# Substitutions in a nanobody against 7,8-dihydroneopterin aldolase

The starting design was a nanobody modelled against the helices and a nearby strand of 7,8-dihydroneopterin aldolase from Actinomycetota. Every structure and binding outcome described here was computed rather than measured.

Target sequence: MTQKIQIKGLRVYGYHGVMEHERDEGQYFIIDASIKVDAKRASSTDDISNTVSYAEIAQLIADNVRHNPVNLLETLAQRIADEVLLAARPWAKSVKITVSKPDAPIDLYFDTVAVTAKAKRQS

Starting nanobody: QVQLVESGGGLVQAGGSLRLSCAASGSIYSINQIGWYRQAPGKERELVAAIIGEIFTLYADSVKGRFTISRDNAKNTVYLQMNSLKPEDTAVYYCNFESLTRRSDYVDEYEYWGKGTPVTVSS

Backbone model:
């Protein structure tokens, strides 16, 4: 059975984007994270001293969105995926990050614009 | 190849302070995490503090408020400032650097460890 840890709908204000307006004024980003658990590594999670919590992972994601603005949503999503995998390496084998930009400055009718990035270990 | 040299350990009275240093040499491109672990006799190695990416820091609960991790990128050196030391902090302290290399969705991880620096906190 494959176990997952999910963080859904994490809303964070940030300044990512190519438009000057986006960089100056910012907007909310919505982050969904899905982390597949490595069952072999998870069986040793009773040793809490070697384990990062999902609350700490949520904070890592939030800090990532708040700082170091990037131009492309893809760049942000991939940076988050890589850092989350690194933080969760004691028990995780893969990370999927979706970054949504519901207030994107596009003169069209839509619910959101989103990009998904992944980071996976070979074993 | 990366070589890590820890320094700053030693014997200190409870309530005292120490500052550990870890100097890295070699090809340290793409270092994505730096951290400190410790291992007391008869116990498993445990995380003490880490910097993930550029800004996110995390600490073991047992050291929060007492220990501070920092880095000097110009010197390729990471520091652990340890204040209000307790006998329970007695251990060999190891610095750890991790580097990620991306291949499509997969990452290769390269892990580097120092030889350790002993810290003894007397009551």
């Amino acid at each position: 059975m494959t176990q997952k840890i999910q963080i859904k709908g994490l809303r964070v204000y940030g300044y990512h984007g190519v438009m000057e307006h986006e960089r100056d004024e910012g907007q909310y980003f919505i982050i969904d994270a899905s982390i597949k658990v490595d069952a072999k590594r998870a069986s040793s999670t009773d040793d809490i001293s070697n384990t990062v919590s999902y609350a700490e992972i949520a904070q890592l994601i939030a800090d990532n969105v708040r700082h170091n603005p990037v131009n492309l949503l893809e760049t942000l999503a991939q940076r988050i995926a890589d850092e989350v995998l690194l933080a969760a390496r004691p028990w995780a084998k893969s990370v999927k990050i979706t970054v949504s930009k519901p207030d994107a400055p596009i003169d069209l009718y839509f619910d959101t614009v989103a990009v998904t990035a992944k980071a996976k270990r070979q074993s | 190849q990366v070589q890590l040299v820890e320094s700053g350990g030693g014997l200190v009275q409870a309530g005292g302070s120490l500052r550990l240093s870890c100097a890295a040499s070699g090809s340290i491109y793409s270092i994505n995490q730096i951290g400190w672990y410790r291992q007391a006799p008869g116990k498993e190695r445990e995380l003490v503090a880490a910097i993930i990416g550029e800004i996110f820091t995390l600490y073991a609960d047992s050291v929060k408020g007492r220990f501070t991790i920092s880095r000097d990128n110009a010197k390729n050196t990471v520091y652990l400032q340890m204040n209000s030391l307790k006998p329970e902090d007695t251990a060999v302290y190891y610095c750890n650097f991790e580097s990620l290399t991306r291949r499509s969705d997969y990452v290769d991880e390269y892990e580097y460890w120092g030889k350790g620096t002993p810290v003894t906190v007397s009551s």

Residues are numbered sequentially along each chain, not by an antibody scheme. The binder's CDR2 lay on the helices, with I52 against target E83 and A87, I55 against target D63 and H67, and F56 against target Q59 and L60. CDR3 ran from target R89, past L86 and D82, to the strand carrying target K120. Each candidate was made from and compared with the reference, the best design up to that point.

## F56V

With F56V installed, the binder was predicted to be far inferior. The CDR2 phenylalanine had rested on target Q59 and L60, and the candidate could not be placed reliably on the target. The short valine probably could not cover the same helical surface.

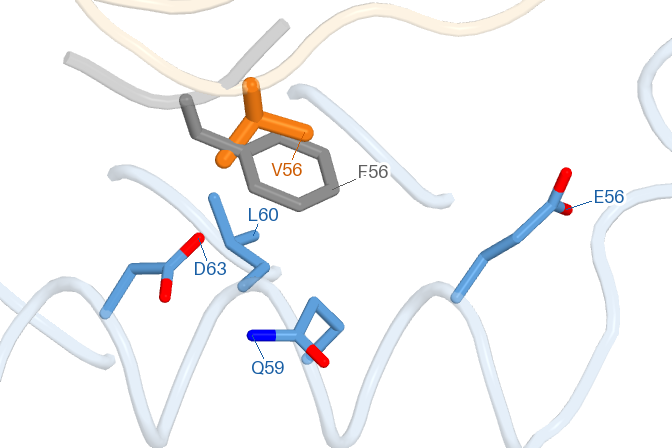
F56V beside target E56, Q59, L60 and D63, with the old side chain gray, the new one orange and target residues blue. Here and below, any dashes link polar atoms that lie close in one sampled model; the text counts only contacts that most of the models share.

## D105S/V107R

When D105S/V107R was put into the binder, predicted affinity fell sharply. Both CDR3 residues had made backbone hydrogen bonds with target K120, and binder D105 also lay against target K118 and K120. No dependable pose remained. The new side chains may have disturbed the backbone pairing, but neither could be singled out.

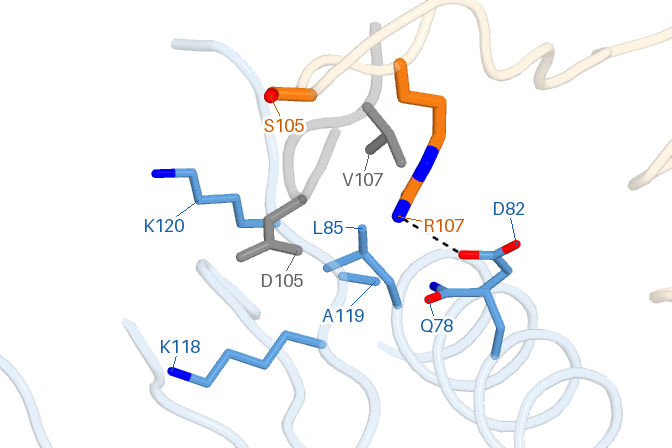
D105S/V107R near target D82, L85, K118 and K120.

## I55T/R102Y

After I55T/R102Y, the complex was expected to form much less readily. Binder I55 had touched target D63 and H67, while R102 had lain against target Q78, formed a salt bridge with D82 and hydrogen-bonded to the K118 backbone. Tyrosine cannot supply that charge, although two substitutions and an uncertain pose left the cause open.

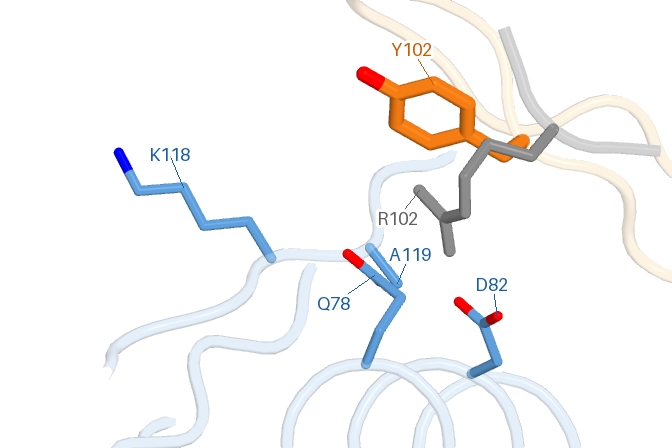
R102Y, superimposed on the reference pose, with target Q78, D82, K118 and A119.

## G53F/L100I

What G53F/L100I did was greatly reduce predicted binding. Binder G53 had grazed target E83, and binder L100 had rested on target L86. A ring in place of glycine could crowd CDR2, and the branching of isoleucine could alter CDR3 packing, but there was no reliable pose to check either idea.

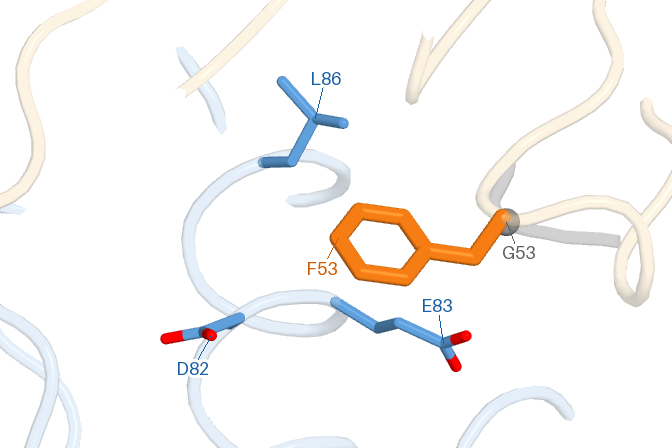
G53F beside target D82, E83 and L86.

## I52K/F56K

Set against the reference, the I52K/F56K candidate was computed to bind far more weakly. The original CDR2 side chains had covered target E83, A87, Q59 and L60, and the candidate found no convincing placement. Despite the acidic residues nearby, this partly nonpolar surface may have been a poor place to bury lysines.

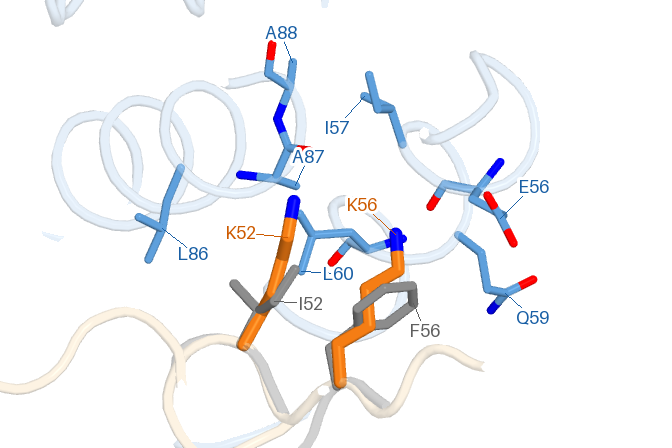
I52K/F56K, superimposed on the reference pose, near target E56, Q59, L60, L86 and A87.

## I55M/R103N

In the presence of I55M/R103N, modelled binding appeared essentially unaffected. Methionine kept the contact with target H67 but not D63, while binder position 103 gave up only a glancing touch on target Q122. Binder Q33 also lost its hydrogen bond to target R89, and E98 its packing there. The reference was retained.

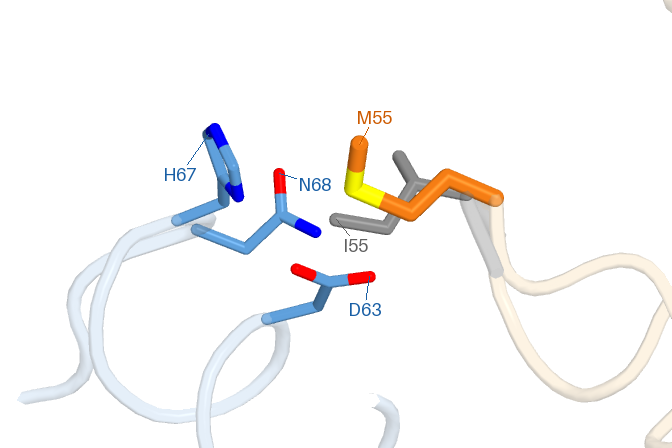
I55M beside target D63, H67 and N68.

## L100Q/D105Y/D108S/E109D

With L100Q/D105Y/D108S/E109D installed, the nanobody was predicted to be a much poorer binder. These CDR3 positions had supplied packing on target L86, backbone pairing with K120, a hydrogen bond to Q122 and a salt bridge with R121, respectively. The candidate's pose was unresolved, and the loss could not be assigned to any one substitution.

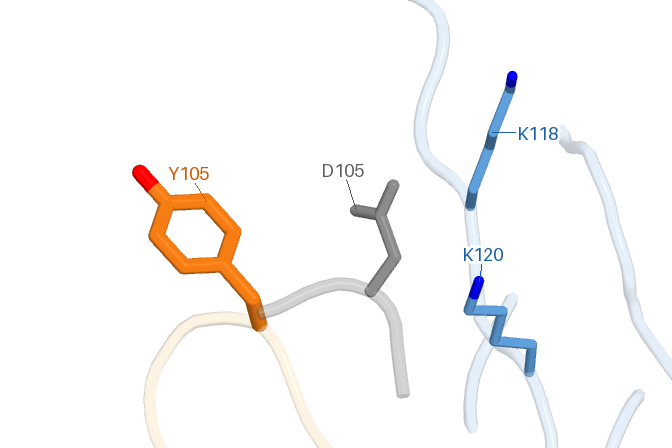
D105Y beside target K118 and K120.

## Q33Y/E54Q/L58K/Y110D

When Q33Y/E54Q/L58K/Y110D was introduced, predicted affinity rose. In CDR1, Y33 exchanged a hydrogen bond to target R89 for packing on L86 and R89. In CDR2, K58 lay against target E56 and formed a salt bridge where leucine had only brushed the surface. Binder Q54 lost the hydrogen bond to target N68, and position 110 made no lasting contact in either form.

The added packing and charge pair were plausible causes, though neither was tested alone. This candidate became the reference.

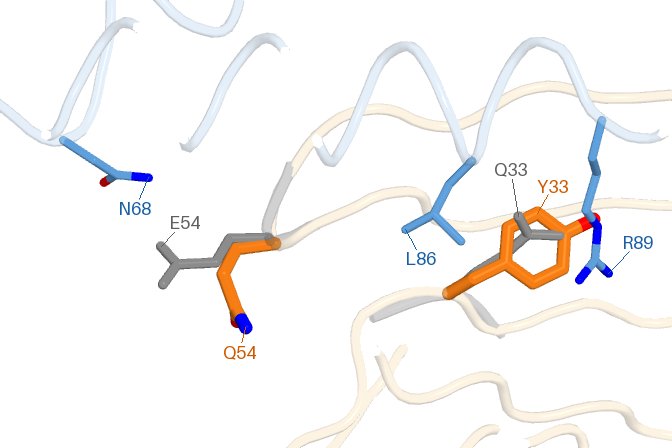
Q33Y/E54Q with target N68, L86 and R89.

## Y29S/E109L

Once the binder underwent Y29S/E109L, the complex was expected to form more readily. Binder position 29 had no stable target contact before or after. In CDR3, L109 traded a salt bridge with target R121 for contact with L86, while elsewhere binder K58 lost its packing on target E56. Covering a nonpolar leucine may have outweighed these losses, although an indirect effect of Y29S remained possible. Both substitutions were carried forward.

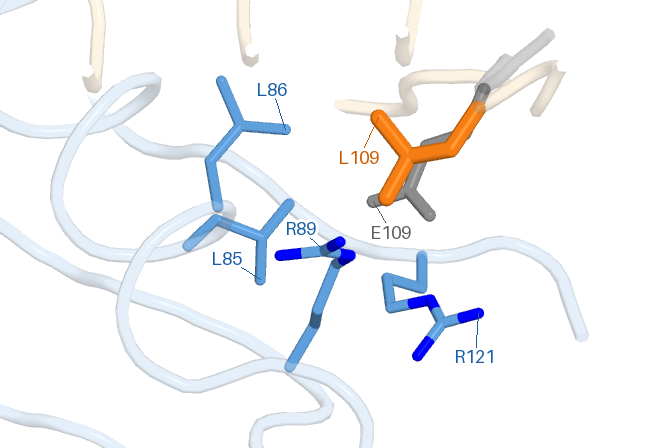
E109L among target L85, L86, R89 and R121.

## L100Y

The effect of L100Y was to reduce predicted binding severely. Like the reference leucine, tyrosine lay against target D82 and L86, and it added a hydrogen bond to D82. Binder F56, K58 and V107 gained packing, while D105 lost its contact with target K118. These contacts did not explain so large a drop, and leucine was kept.

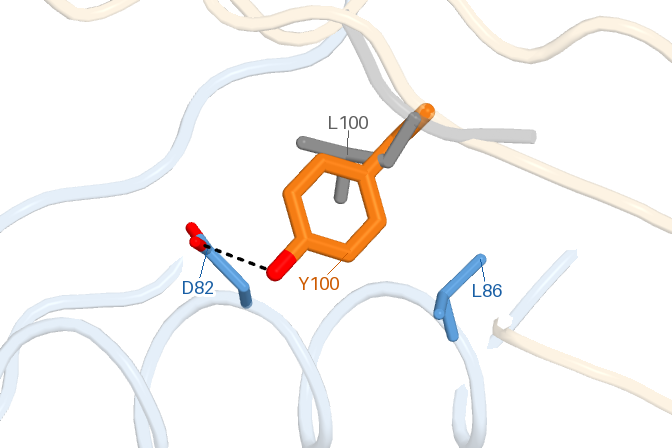
L100Y beside target D82 and L86.

## R102F

Compared with the reference, the R102F candidate was computed to bind far more weakly. Phenylalanine touched target D82 but lacked arginine's salt bridge, its contact with target Q78 and its hydrogen bond to the K118 backbone. Binder D105 also lost its hold on target K118 and K120, suggesting that arginine had helped position the neighboring stretch of CDR3.

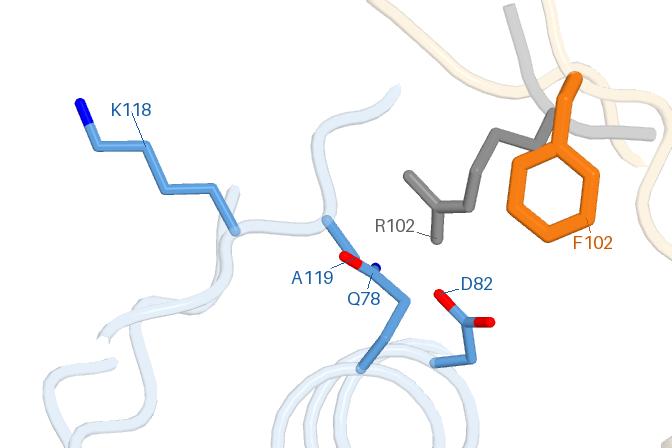
R102F with target Q78, D82, K118 and A119.

## R102L

In the presence of R102L, modelled binding appeared greatly diminished. Leucine made no persistent target contact, and binder D105 again came away from the strand, although binder F56 gained contact with target E56. Neither a ring nor an aliphatic chain had replaced arginine, which pointed to a need for its charge, reach and hydrogen bonding.

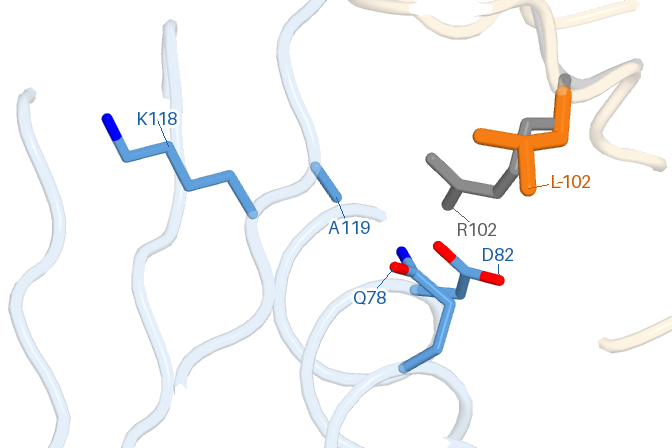
R102L with target Q78, D82, K118 and A119.

## E98I

With E98I installed, the binder was predicted to be superior. This CDR3 position lost its salt bridge with target R89 but still lay against that residue and now reached L86. Binder L109 also gained packing on target R89, as did binder F56 and K58 on target E56.

Exposed salt bridges compete with water, so nonpolar contact with the leucine and the arginine's hydrocarbon stem may have been worth more. This candidate became the reference.

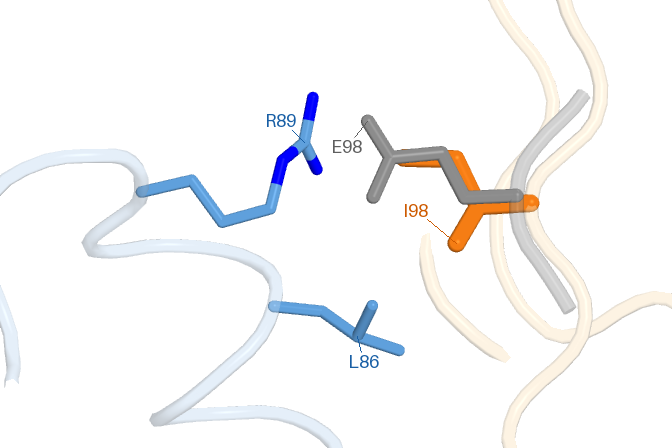
E98I beside target L86 and R89.

## I34M/R103E

When I34M/R103E was put into the binder, predicted affinity held about level. Binder position 34 made no regular target contact, and position 103 only skimmed target Q122 with either charge. Binder V107 gained a backbone hydrogen bond with target Q122, while L109 lost contact with target R89. Neither substitution was adopted.

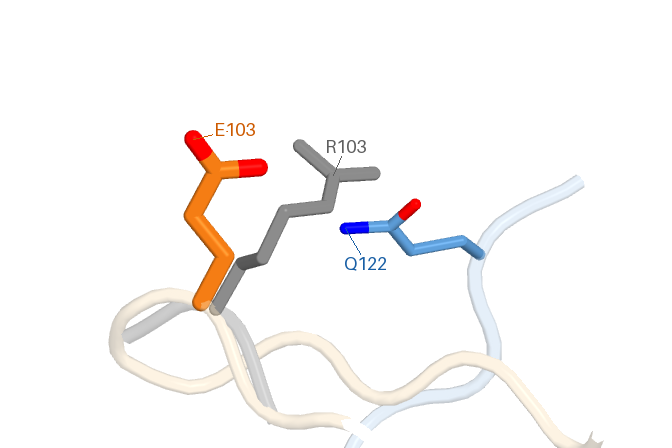
R103E beside target Q122.

## I34M/S99T

After I34M/S99T, the complex was expected to form about as readily as before. Neither binder position engaged the target consistently in either form. Binder E111 gained a salt bridge with target R89, perhaps offsetting the packing lost by Y33 and L100 on target L86 and by L109 on target R89. The reference stood.

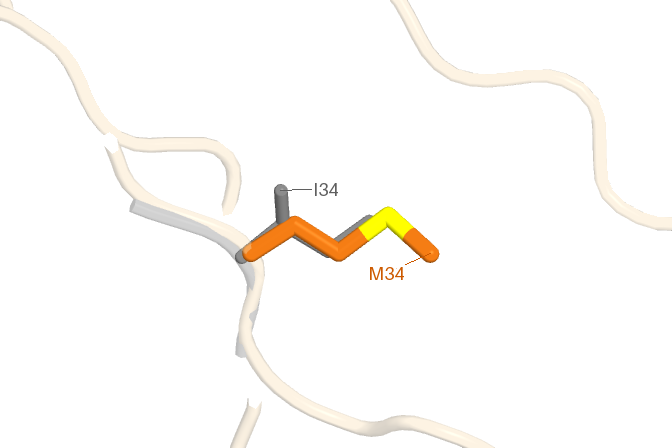
I34M, with no target residue close enough to be drawn.

## The resulting design

The best design was the E98I candidate, which carried Y29S/Q33Y/E54Q/L58K/E98I/E109L/Y110D. Its interface was modelled with confidence, and it was predicted to bind far better than the starting nanobody.

Final sequence: QVQLVESGGGLVQAGGSLRLSCAASGSISSINYIGWYRQAPGKERELVAAIIGQIFTKYADSVKGRFTISRDNAKNTVYLQMNSLKPEDTAVYYCNFISLTRRSDYVDLDEYWGKGTPVTVSS

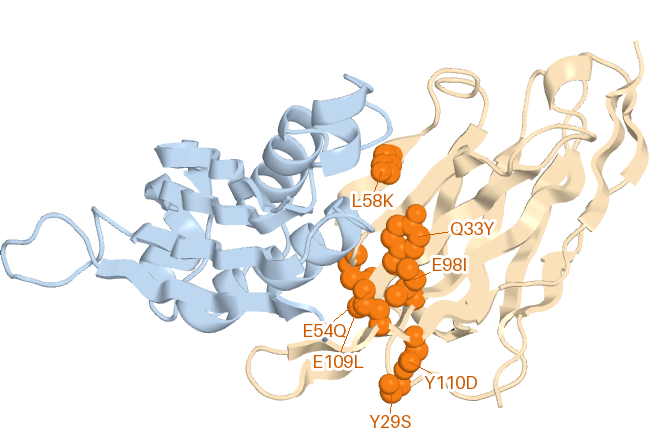
The final complex, with the target pale blue, the binder pale orange and side chains that differ from the start as orange spheres.

## What the target wants from a binder

The predictions favored nonpolar coverage of target L86 and R89, supplied by binder I98 and L109, with Y33 and L100 also on L86. Among the gains, only E98I was tested alone. On the helices, the favored designs kept hydrophobic I52 and I55 and aromatic F56 in CDR2, with K58 facing target E56. Toward the strand, they kept binder R102 paired with target D82 and the backbones of D105 and V107 bonded to target K120.

Binder positions 34, 99 and 103 tolerated the substitutions tried, without predicted benefit. The predictions argued against shrinking binder F56 to valine, enlarging L100 to tyrosine or replacing R102 with a hydrophobic residue. They also disfavored lysines together at binder positions 52 and 56, and the combinations that altered the strand-pairing segment of CDR3.